# Substitutions in a nanobody against an Acyl-CoA protein from unclassified Bacteroidota

## The target surface and the starting design

The surface that the binder covers is a mostly greasy strand edge, flanked by a loop carrying a positive charge and by the tail of the chain, where backbone groups lie open to hydrogen bonding. The target is Acyl-CoA, from unclassified Bacteroidota, and the sequence shown may be one domain of it. The binder is a nanobody of 119 residues. Structures and outcomes alike are computed, not measured: each design is judged on its modelled complex and on how well that interface scores.

Target sequence: MLNDRQILFGGNILKWMDEVAYITATRLLKQGVVTISVGNINFIKPFGLGDIIELIGNVTKIGSVKVEVSVMAYRESTETGLKEKAACAKFCFAAVDELNVPKRIDMNKIESQ

Starting design: QVQLVESGGGLVQAGGSLRLSCAASGSFGIVLLVGWYRQAPGKQRELVATIFNDGDTNYADSVKGRFTISRDNAKNTVYLQMNSLKPEDTAVYYCRHLVYRGGRNYDYWGQGTQVTVSS

A model of the two together, with the target as the first chain:
């Protein structure tokens, strides 16, 4: 979704970053997670019509029930391939069971990728 | 690559104590957690204790109150203090480091150290 200047709304980018963070966390944990908080949000550059958006999630911290994922969003020119950092945020998730009840992370499910 | 060296195993009488060490070298990513596992003859390997990089810890019910996991970041070493040892604690103990690098998980395991508890 773009605003009246054909610039993607920050809320739409955050939604996609949250989805990437969720995928990153579930691939690590092999368990369900729910978002607890989002922090350190920085919108560095706007995304425009025709830009390629690349979202990269990295696990930065883990505890017995929580995981933090840092997501970096890049914009890439389709003509030059120039890729530059455009947004970042940090997502905190809690591990949950299939009823969304908090659950300790099961270390036996965590495998090498 | 990460290399792990466990030490501190041995023979001890029931009720005694041992302290295992796991020294890591060559790490090139974020160490997310360190786990101690054990495997007794004829049994599957089981998780004993975990220390996460946020400082939180978990223990198997069979060792709660007797074992303590701790970390010395300056020495890049994780310890397992084992008190009130029982014959059923007899096993080979393995150190596991889960490392996150470049969007991927890498598991590193030590070669193991034997702990034998005599009655």
């Amino acid at each position: 979704m773009l605003n009246d200047r054909q610039i993607l709304f920050g809320g739409n980018i955050l939604k996609w970053m949250d989805e990437v963070a969720y995928i990153t966390a579930t691939r690590l944990l092999k368990q369900g997670v729910v978002t607890i908080s989002v922090g350190n949000i920085n919108f560095i550059k706007p995304f425009g019509l025709g830009d390629i958006i690349e979202l990269i999630g990295n696990v930065t911290k883990i505890g017995s029930v929580k995981v933090e994922v840092s997501v970096m969003a890049y914009r890439e020119s389709t003509e030059t391939g120039l890729k530059e950092k455009a947004a970042c945020a940090k997502f905190c998730f809690a591990a949950v069971d299939e009823l969304n009840v908090p659950k300790r992370i099961d270390m036996n499910k965590i495998e090498s990728q | 690559q990460v290399q792990l060296v466990e030490s501190g195993g041995g023979l001890v009488q029931a009720g005694g104590s041992l302290r295992l060490s796991c020294a890591a070298s060559g790490s090139f990513g974020i160490v997310l957690l360190v786990g101690w596992y054990r495997q007794a003859p004829g049994k599957q390997r089981e998780l004993v204790a975990t220390i996460f990089n946020d400082g939180d810890t978990n223990y198997a019910d069979s060792v709660k109150g007797r074992f303590t996991i701790s970390r010395d970041n300056a020495k890049n070493t994780v310890y397992l203090q084992m008190n009130s040892l029982k014959p059923e604690d007899t096993a080979v103990y393995y150190c596991r480091h889960l490392v996150y690098r470049g969007g991927r998980n890498y598991d590193y395991w030590g070669q193991g150290t034997q702990v034998t508890v005599s009655s």

Numbering runs sequentially along each chain. On the target, the strand from Asn58 to Ile62 forms the centre of the site. Gly63 and Ser64 follow in a loop, Arg104 lies in another, and Met107 and Ile110 lead to the chain end at Gln113.

In the starting design, CDR1 places Leu32 and Leu33 on greasy target residues. CDR2 lays Phe52 over Ile62, Gly63, Ser64 and Met107, while Asn53, Asp54, Asp56 and Asn58 make polar contacts around it. CDR3 brings Arg96 to the backbone of target Met107 and Ile110, Tyr100 to Asn58 and Val59, and Asn105 and Asp107 to the chain end.

## Tyr100 to Leu

This design replaces Tyr100, in CDR3, with leucine. It is predicted to improve binding over the starting design and becomes the running best. Tyr100 lies against target Asn58 and Val59; Leu100 keeps Asn58 and meets Thr60 instead of Val59. Nearby, Leu32 gains Thr60 and Leu33 gains Ile62, though Asn53 loses a hydrogen bond to the backbone of Thr60. The smaller, non-aromatic side chain may let the neighbouring loops settle better on the strand, but the mixed contact changes do not prove it.

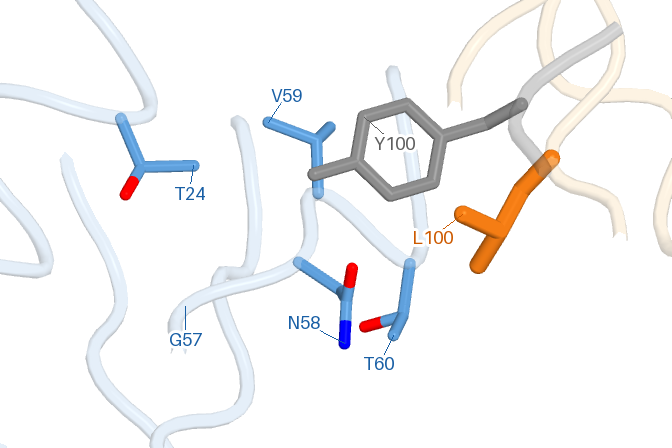
Tyr100 to Leu, with the old side chain in gray, the new one in orange and target residues including Asn58, Val59 and Thr60 in blue. The close-ups each come from a single predicted structure, whose polar contacts are dashed; the description keeps to bonds found in a majority of the models.

## Leu32 to Ile and Gly103 to Gln

Here Leu32 in CDR1 becomes isoleucine and Gly103 in CDR3 becomes glutamine. Predicted binding is much weaker, and the running best stays as it was. In that design Leu32 rests on target Val59, Thr60 and Ile62, while Gly103 only grazes Asn58. The model gives no dependable placement for the new pair, so their contacts cannot be read. Isoleucine is as greasy as leucine, so lost hydrophobicity is not an obvious cause, and the two substitutions cannot be separated.

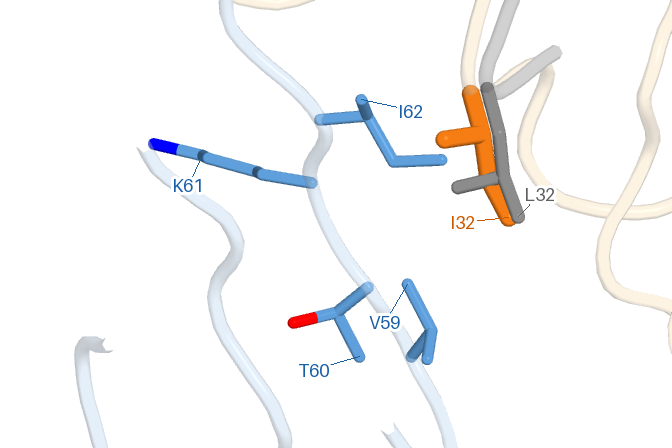
Leu32 to Ile beside target residues Val59, Thr60, Lys61 and Ile62.

## Phe52 to Ala

Phe52, in CDR2, is cut back to alanine. The design is far inferior by the score and is not carried forward. In the running best, the phenylalanine ring covers target Gly63, Ser64 and Ile105. With alanine, the predicted complex no longer holds a reliable arrangement. As this is a single substitution, the loss belongs to position 52, probably because alanine is too small to cover the surface that the ring occupies.

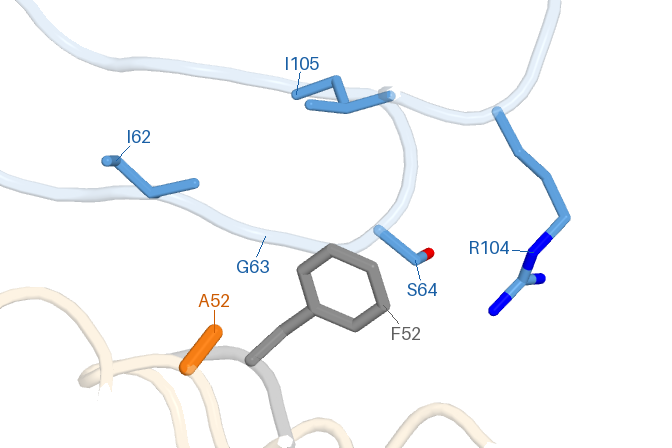
Phe52 to Ala, with target residues Ile62, Gly63, Ser64, Arg104 and Ile105.

## Asp56 to Lys and Asp107 to Pro

This design puts lysine at position 56 in CDR2 and proline at position 107 in CDR3. Predicted binding is reduced, and the running best is kept. Asp56 hydrogen-bonds to target Ser64 and forms a salt bridge with Arg104; Lys56 only brushes Ser64. Pro107, by contrast, sits more firmly against Ser112 than Asp107 did. Asn53 also gains hydrogen bonds to the backbone of Thr60 and Ile62. The likelier cause is the positive lysine facing the positive Arg104, although the pair does not isolate it.

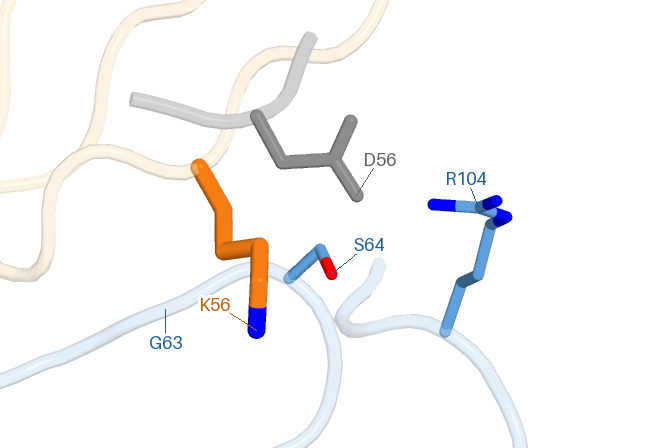
Asp56 to Lys near target residues Gly63, Ser64 and Arg104.

## Leu32 to His and Phe52 to Thr

Two greasy side chains are exchanged together: Leu32 for histidine and Phe52 for threonine. The design is predicted to impair binding severely, so neither substitution is kept. Leu32 contributes contacts to target Val59, Thr60 and Ile62, and Phe52 to Gly63, Ser64 and Ile105. Neither replacement can be placed with confidence. Both are more polar than what they replace, which probably suits this greasy part of the site poorly. The share of each is unknown, though the alanine design already shows that position 52 alone can cause a large loss.

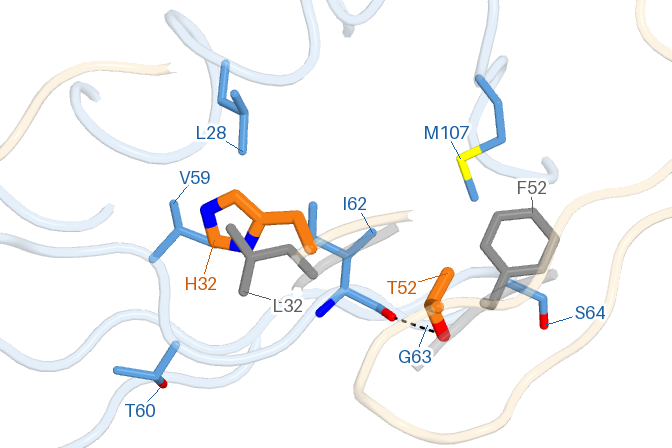
Leu32 to His and Phe52 to Thr, with target residues including Val59, Ile62, Gly63, Ser64 and Met107.

## Arg96 to Pro and Gly103 to Ala

Both substitutions fall in CDR3: Arg96 becomes proline and Gly103 becomes alanine. Predicted binding is far weaker, and the running best does not change. Arg96 hydrogen-bonds to the backbone of target Met107 and Ile110 and lies against Met107, while Gly103 has only marginal contact with Asn58. The modelled pose of the variant is not trustworthy. Proline's side chain cannot form hydrogen bonds, so the loss of arginine is the more plausible cause, but the pair leaves this untested.

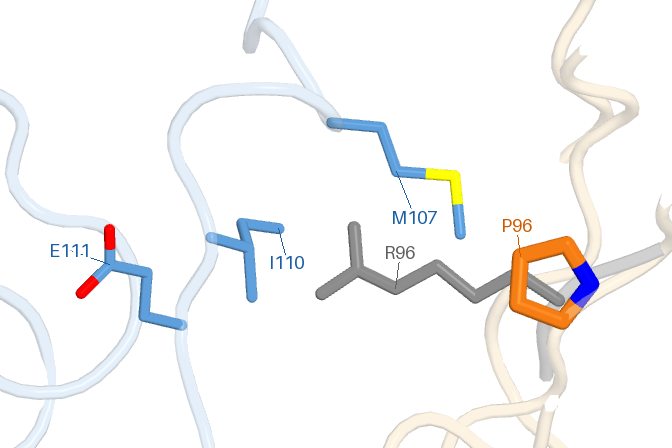
Arg96 to Pro, laid onto the earlier design's pose, with target residues Met107, Ile110 and Glu111.

## Leu32 to Val and Asp54 to Arg

Leu32 is shortened to valine in CDR1, and Asp54 in CDR2 is changed to arginine. The score falls sharply, and both changes are dropped. In the running best, Leu32 covers target Val59, Thr60 and Ile62; Asp54 touches Gly63 and hydrogen-bonds to the backbone of Ser64. No confident contacts can be assigned to either new residue. The longer, positively charged arginine may be unwelcome in a region that also holds target Lys61, but the slimmer valine could equally be at fault.

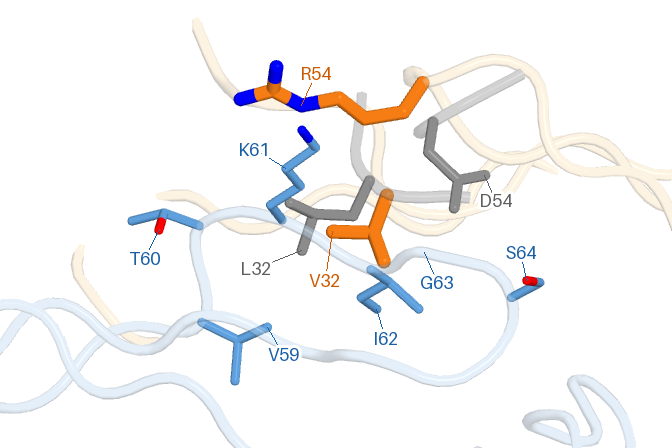
Leu32 to Val and Asp54 to Arg, laid onto the earlier design's pose, with target residues Val59 to Ser64.

## Asn58 to Asp

At position 58, in CDR2, asparagine gives way to aspartate. Predicted binding is improved, and this design becomes the running best, now carrying Leu100 and Asp58. Asn58 of the binder made only slight contact with target Arg104, whereas Asp58 forms a salt bridge with it. Asn53 also gains hydrogen bonds to the backbone of Thr60 and Ile62, while Leu32 loses Ile62. The added negative charge opposite a positive one is the likely reason for the gain.

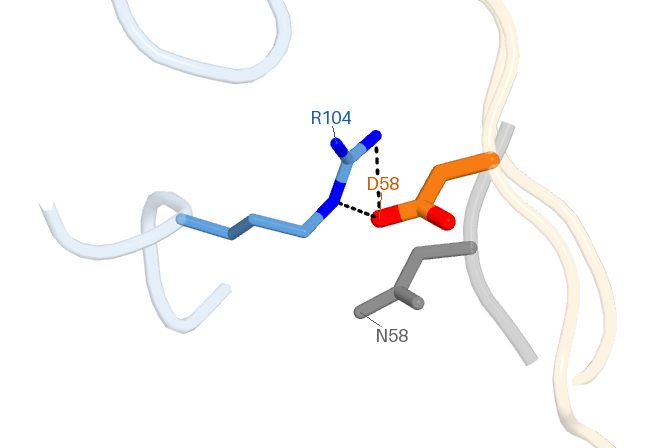
Asn58 to Asp beside target residue Arg104.

## Phe28 to Ile and Asp54 to Asn

This design changes Phe28 in CDR1 to isoleucine and Asp54 in CDR2 to asparagine. It is superior by the score and replaces the running best, so both substitutions are carried forward. The contacts do not say why. Position 28 has no lasting contact with the target before or after. Asn54 repeats what Asp54 did, resting on target Lys61, Ile62 and Gly63 and pairing backbone to backbone with Ile62. Which of the two helps remains open.

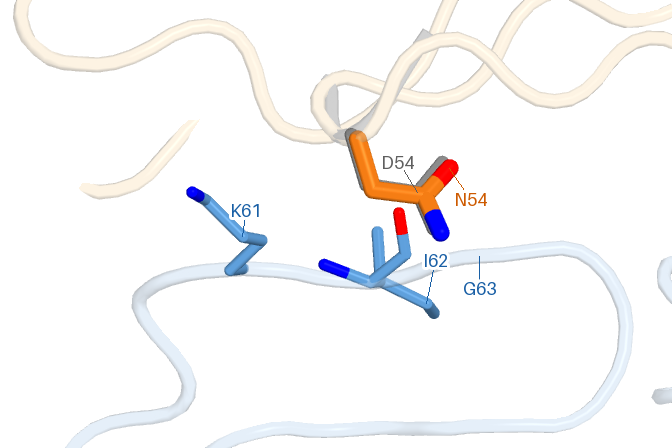
Asp54 to Asn, with target residues Lys61, Ile62 and Gly63.

## Gly103 to Ala and Arg104 to Lys

Two neighbours in CDR3 change: Gly103 to alanine and Arg104 of the binder to lysine. Predicted binding is essentially unchanged, and the running best stands. Gly103 skims target Asn58; Ala103 skims Ile56 as well. The binder's Arg104 has no lasting target contact, and Lys104 gains only a glancing one with Asn58. Alanine is a small addition and lysine keeps the positive charge, which fits the lack of effect.

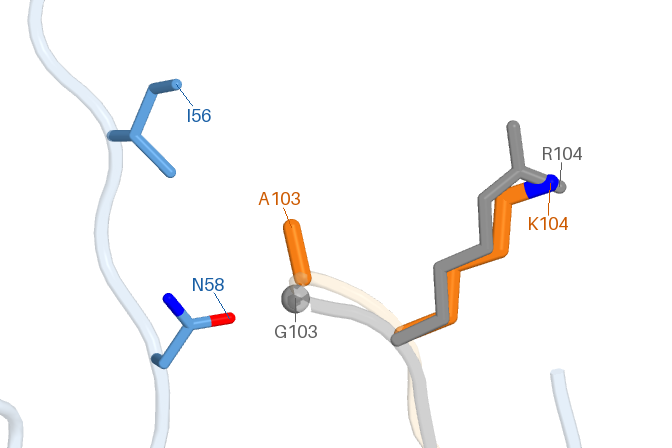
Gly103 to Ala and Arg104 to Lys, with target residues Ile56 and Asn58.

## Asn105 to Tyr

Asn105, in CDR3, is replaced by tyrosine. By the score this design is level with the running best, which is retained. Asn105 sits against target Leu28. Tyr105 keeps that contact, adds Val59 together with a hydrogen bond to its backbone, and pairs backbone to backbone with Gln113. Meanwhile, Leu32 loses its own contact with Val59. The larger aromatic side chain may simply take over surface that Leu32 already covered, leaving little net gain.

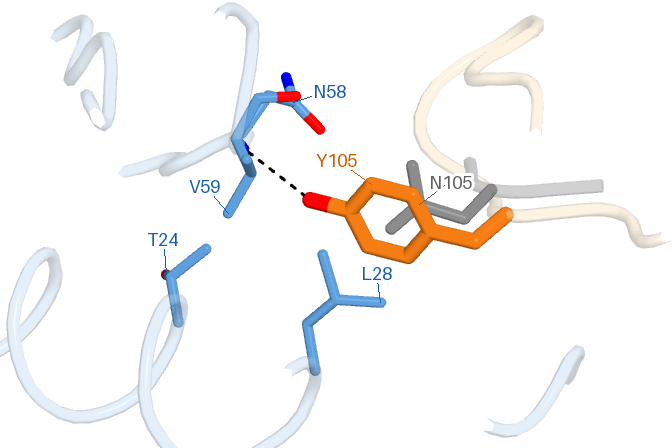
Asn105 to Tyr, with target residues Thr24, Leu28, Asn58 and Val59.

## Asn54 to Ser and Arg96 to Ser

Serine is introduced at two places, position 54 in CDR2 and position 96 in CDR3. Affinity is expected to drop by a wide margin, and the running best is unaltered. Asn54 lies on target Lys61, Ile62 and Gly63, and Arg96 hydrogen-bonds to the backbone of Met107 and Ile110. The model cannot settle on a pose from which the serine contacts could be judged. Serine is polar but much shorter than arginine, so lost reach at position 96 is a reasonable suspicion, not a demonstrated cause.

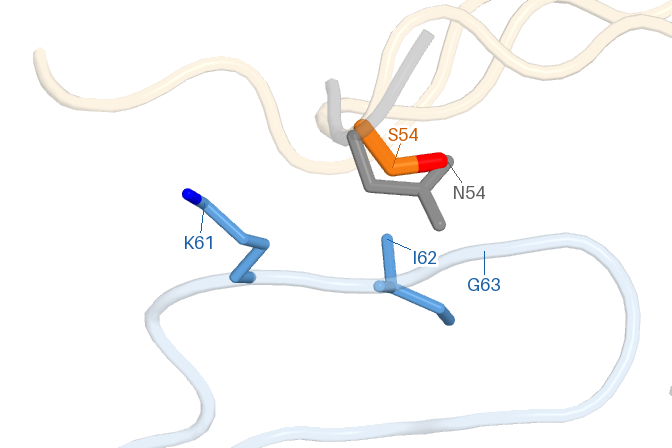
Asn54 to Ser, laid onto the earlier design's pose, with target residues Lys61, Ile62 and Gly63.

## Asp107 to Ala

Asp107, late in CDR3, becomes alanine. Predicted binding is unchanged, and the substitution is not carried forward. Asp107 rests against target Ser112, while Ala107 has no steady partner. Arg96 also loses its hydrogen bond to the backbone of Met107, though nothing is recorded as lost at Ile110. Since removing the charged side chain costs nothing by the score, its contact with Ser112 probably contributes little.

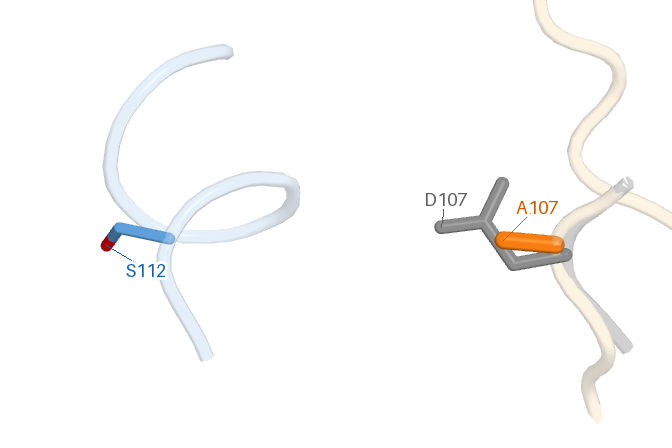
Asp107 to Ala beside target residue Ser112.

## Asn54 to Leu

Asn54, in CDR2, is changed to leucine. The score barely distinguishes this design from the running best, which remains in place. Leu54 keeps the contacts with target Lys61, Ile62 and Gly63 and the backbone pairing with Ile62, then adds Lys66. Asn53 gains a backbone pairing with Ile62 as well. A greasy side chain has little to gain from charged Lys66, which may be why the extra contact brings no predicted benefit.

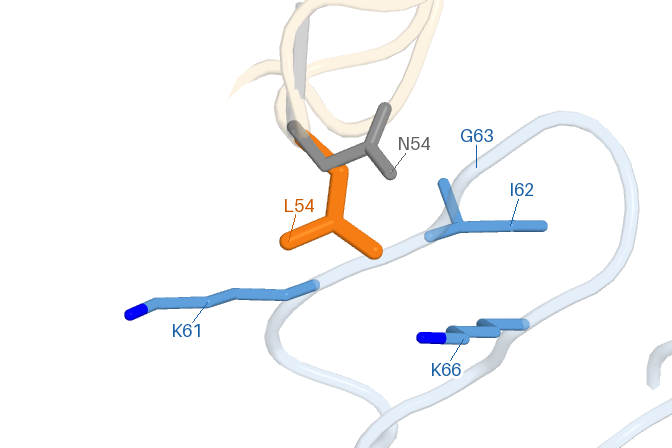
Asn54 to Leu, with target residues Lys61, Ile62, Gly63 and Lys66.

## Arg96 to Thr

In this design Arg96, in CDR3, is replaced by threonine and nothing else changes. It is predicted to impair binding heavily, and the running best keeps its arginine. Arg96 hydrogen-bonds to the backbone of target Met107 and Ile110. With Thr96, the predicted complex loses its dependable pose. The single substitution ties the loss to this position. Threonine can hydrogen-bond, but it is uncharged and much shorter, so it probably cannot span the same two sites.

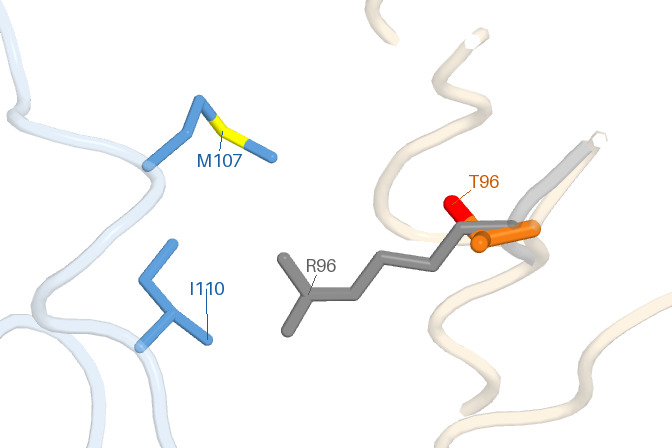
Arg96 to Thr, laid onto the earlier design's pose, with target residues Met107 and Ile110.

## Gly103 to Asn and Asp107 to Val

Two CDR3 positions change at once, Gly103 to asparagine and Asp107 to valine. Predicted binding is stronger, and the design becomes the running best with both substitutions. Where Gly103 grazed target Asn58, Asn103 lies against Ile56 and Asn58 and hydrogen-bonds to Asn58. Val107 exchanges contact with Ser112 for contact with Glu111, and its backbone hydrogen-bonds to Ser112. Tyr37 also gains a hydrogen bond to Asn108, and Asn105 gains backbone pairing with Gln113. A polar side chain meeting polar Asn58 is a plausible source of the gain, but the pair does not isolate it.

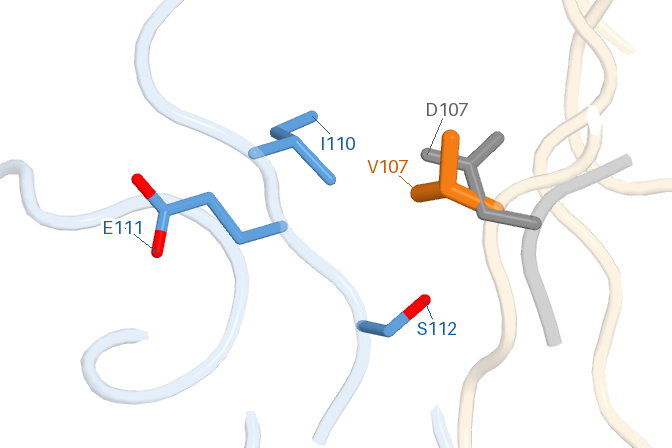
Asp107 to Val, with target residues Ile110, Glu111 and Ser112.

## Ile30 to Gln and Tyr106 to Val

Ile30 in CDR1 becomes glutamine, and Tyr106 in CDR3 becomes valine. Predicted binding is about the same, so neither is adopted. Ile30 has a fleeting contact with target Thr60, whereas Gln30 hydrogen-bonds to its backbone. Position 106 stays at the margin of Ser112 with either residue. Tyr37 loses its hydrogen bond to Asn108, which may offset the polar contact gained by glutamine.

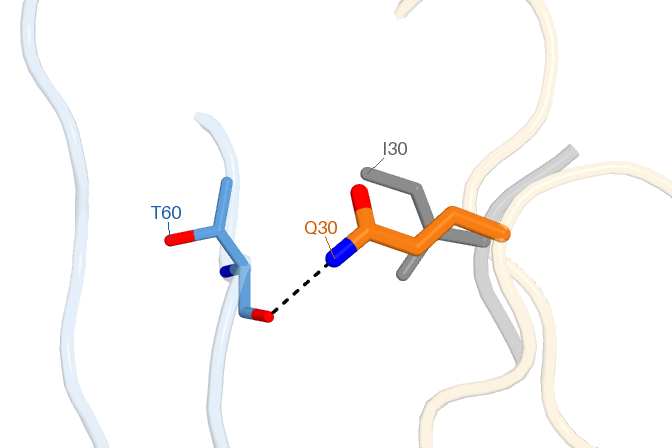
Ile30 to Gln beside target residue Thr60.

## The final design

The overall best is the design with Asn103 and Val107. It differs from the start by Phe28 to Ile, Asp54 to Asn, Asn58 to Asp, Tyr100 to Leu, Gly103 to Asn and Asp107 to Val. Its predicted binding is far stronger than that of the starting design, and its modelled interface is confident.

Final design: QVQLVESGGGLVQAGGSLRLSCAASGSIGIVLLVGWYRQAPGKQRELVATIFNNGDTDYADSVKGRFTISRDNAKNTVYLQMNSLKPEDTAVYYCRHLVLRGNRNYVYWGQGTQVTVSS

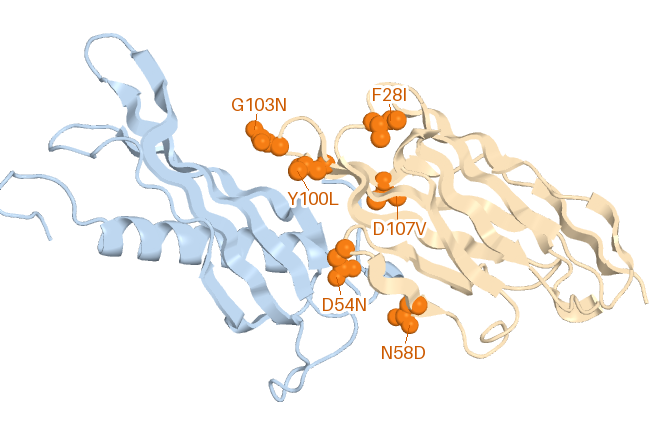
The whole final complex, with the target in pale blue, the binder in pale orange and the side chains that differ from the start as orange spheres.

## What this target wants from a binder

The predictions favor a large aromatic side chain at position 52, over target Ile62, Gly63 and Ser64, and a long, positively charged arginine at position 96, reaching the backbone of Met107 and Ile110. Single substitutions support both, and shortening either is the clearest thing to avoid. Leucine at position 32 also looks worth keeping on Val59 and Thr60, but every replacement there came with a second change.

Near target Arg104, negative charge is favored. Aspartate at position 58 has direct support; aspartate at position 56 has weaker support, because lysine was tried there only alongside proline at 107. At position 100, leucine is favored over tyrosine.

Asparagine at 103 and valine at 107 are favored as a pair. Alanine at 107 alone changed nothing, and alanine at 103, tried with lysine at 104, was also neutral. Asparagine at 54 arrived with isoleucine at 28, so its own value is unsettled, and leucine does equally well there. Position 105 accepts asparagine or tyrosine. As the tyrosine at 105 and the leucine at 54 show, added contacts do not by themselves bring stronger predicted binding.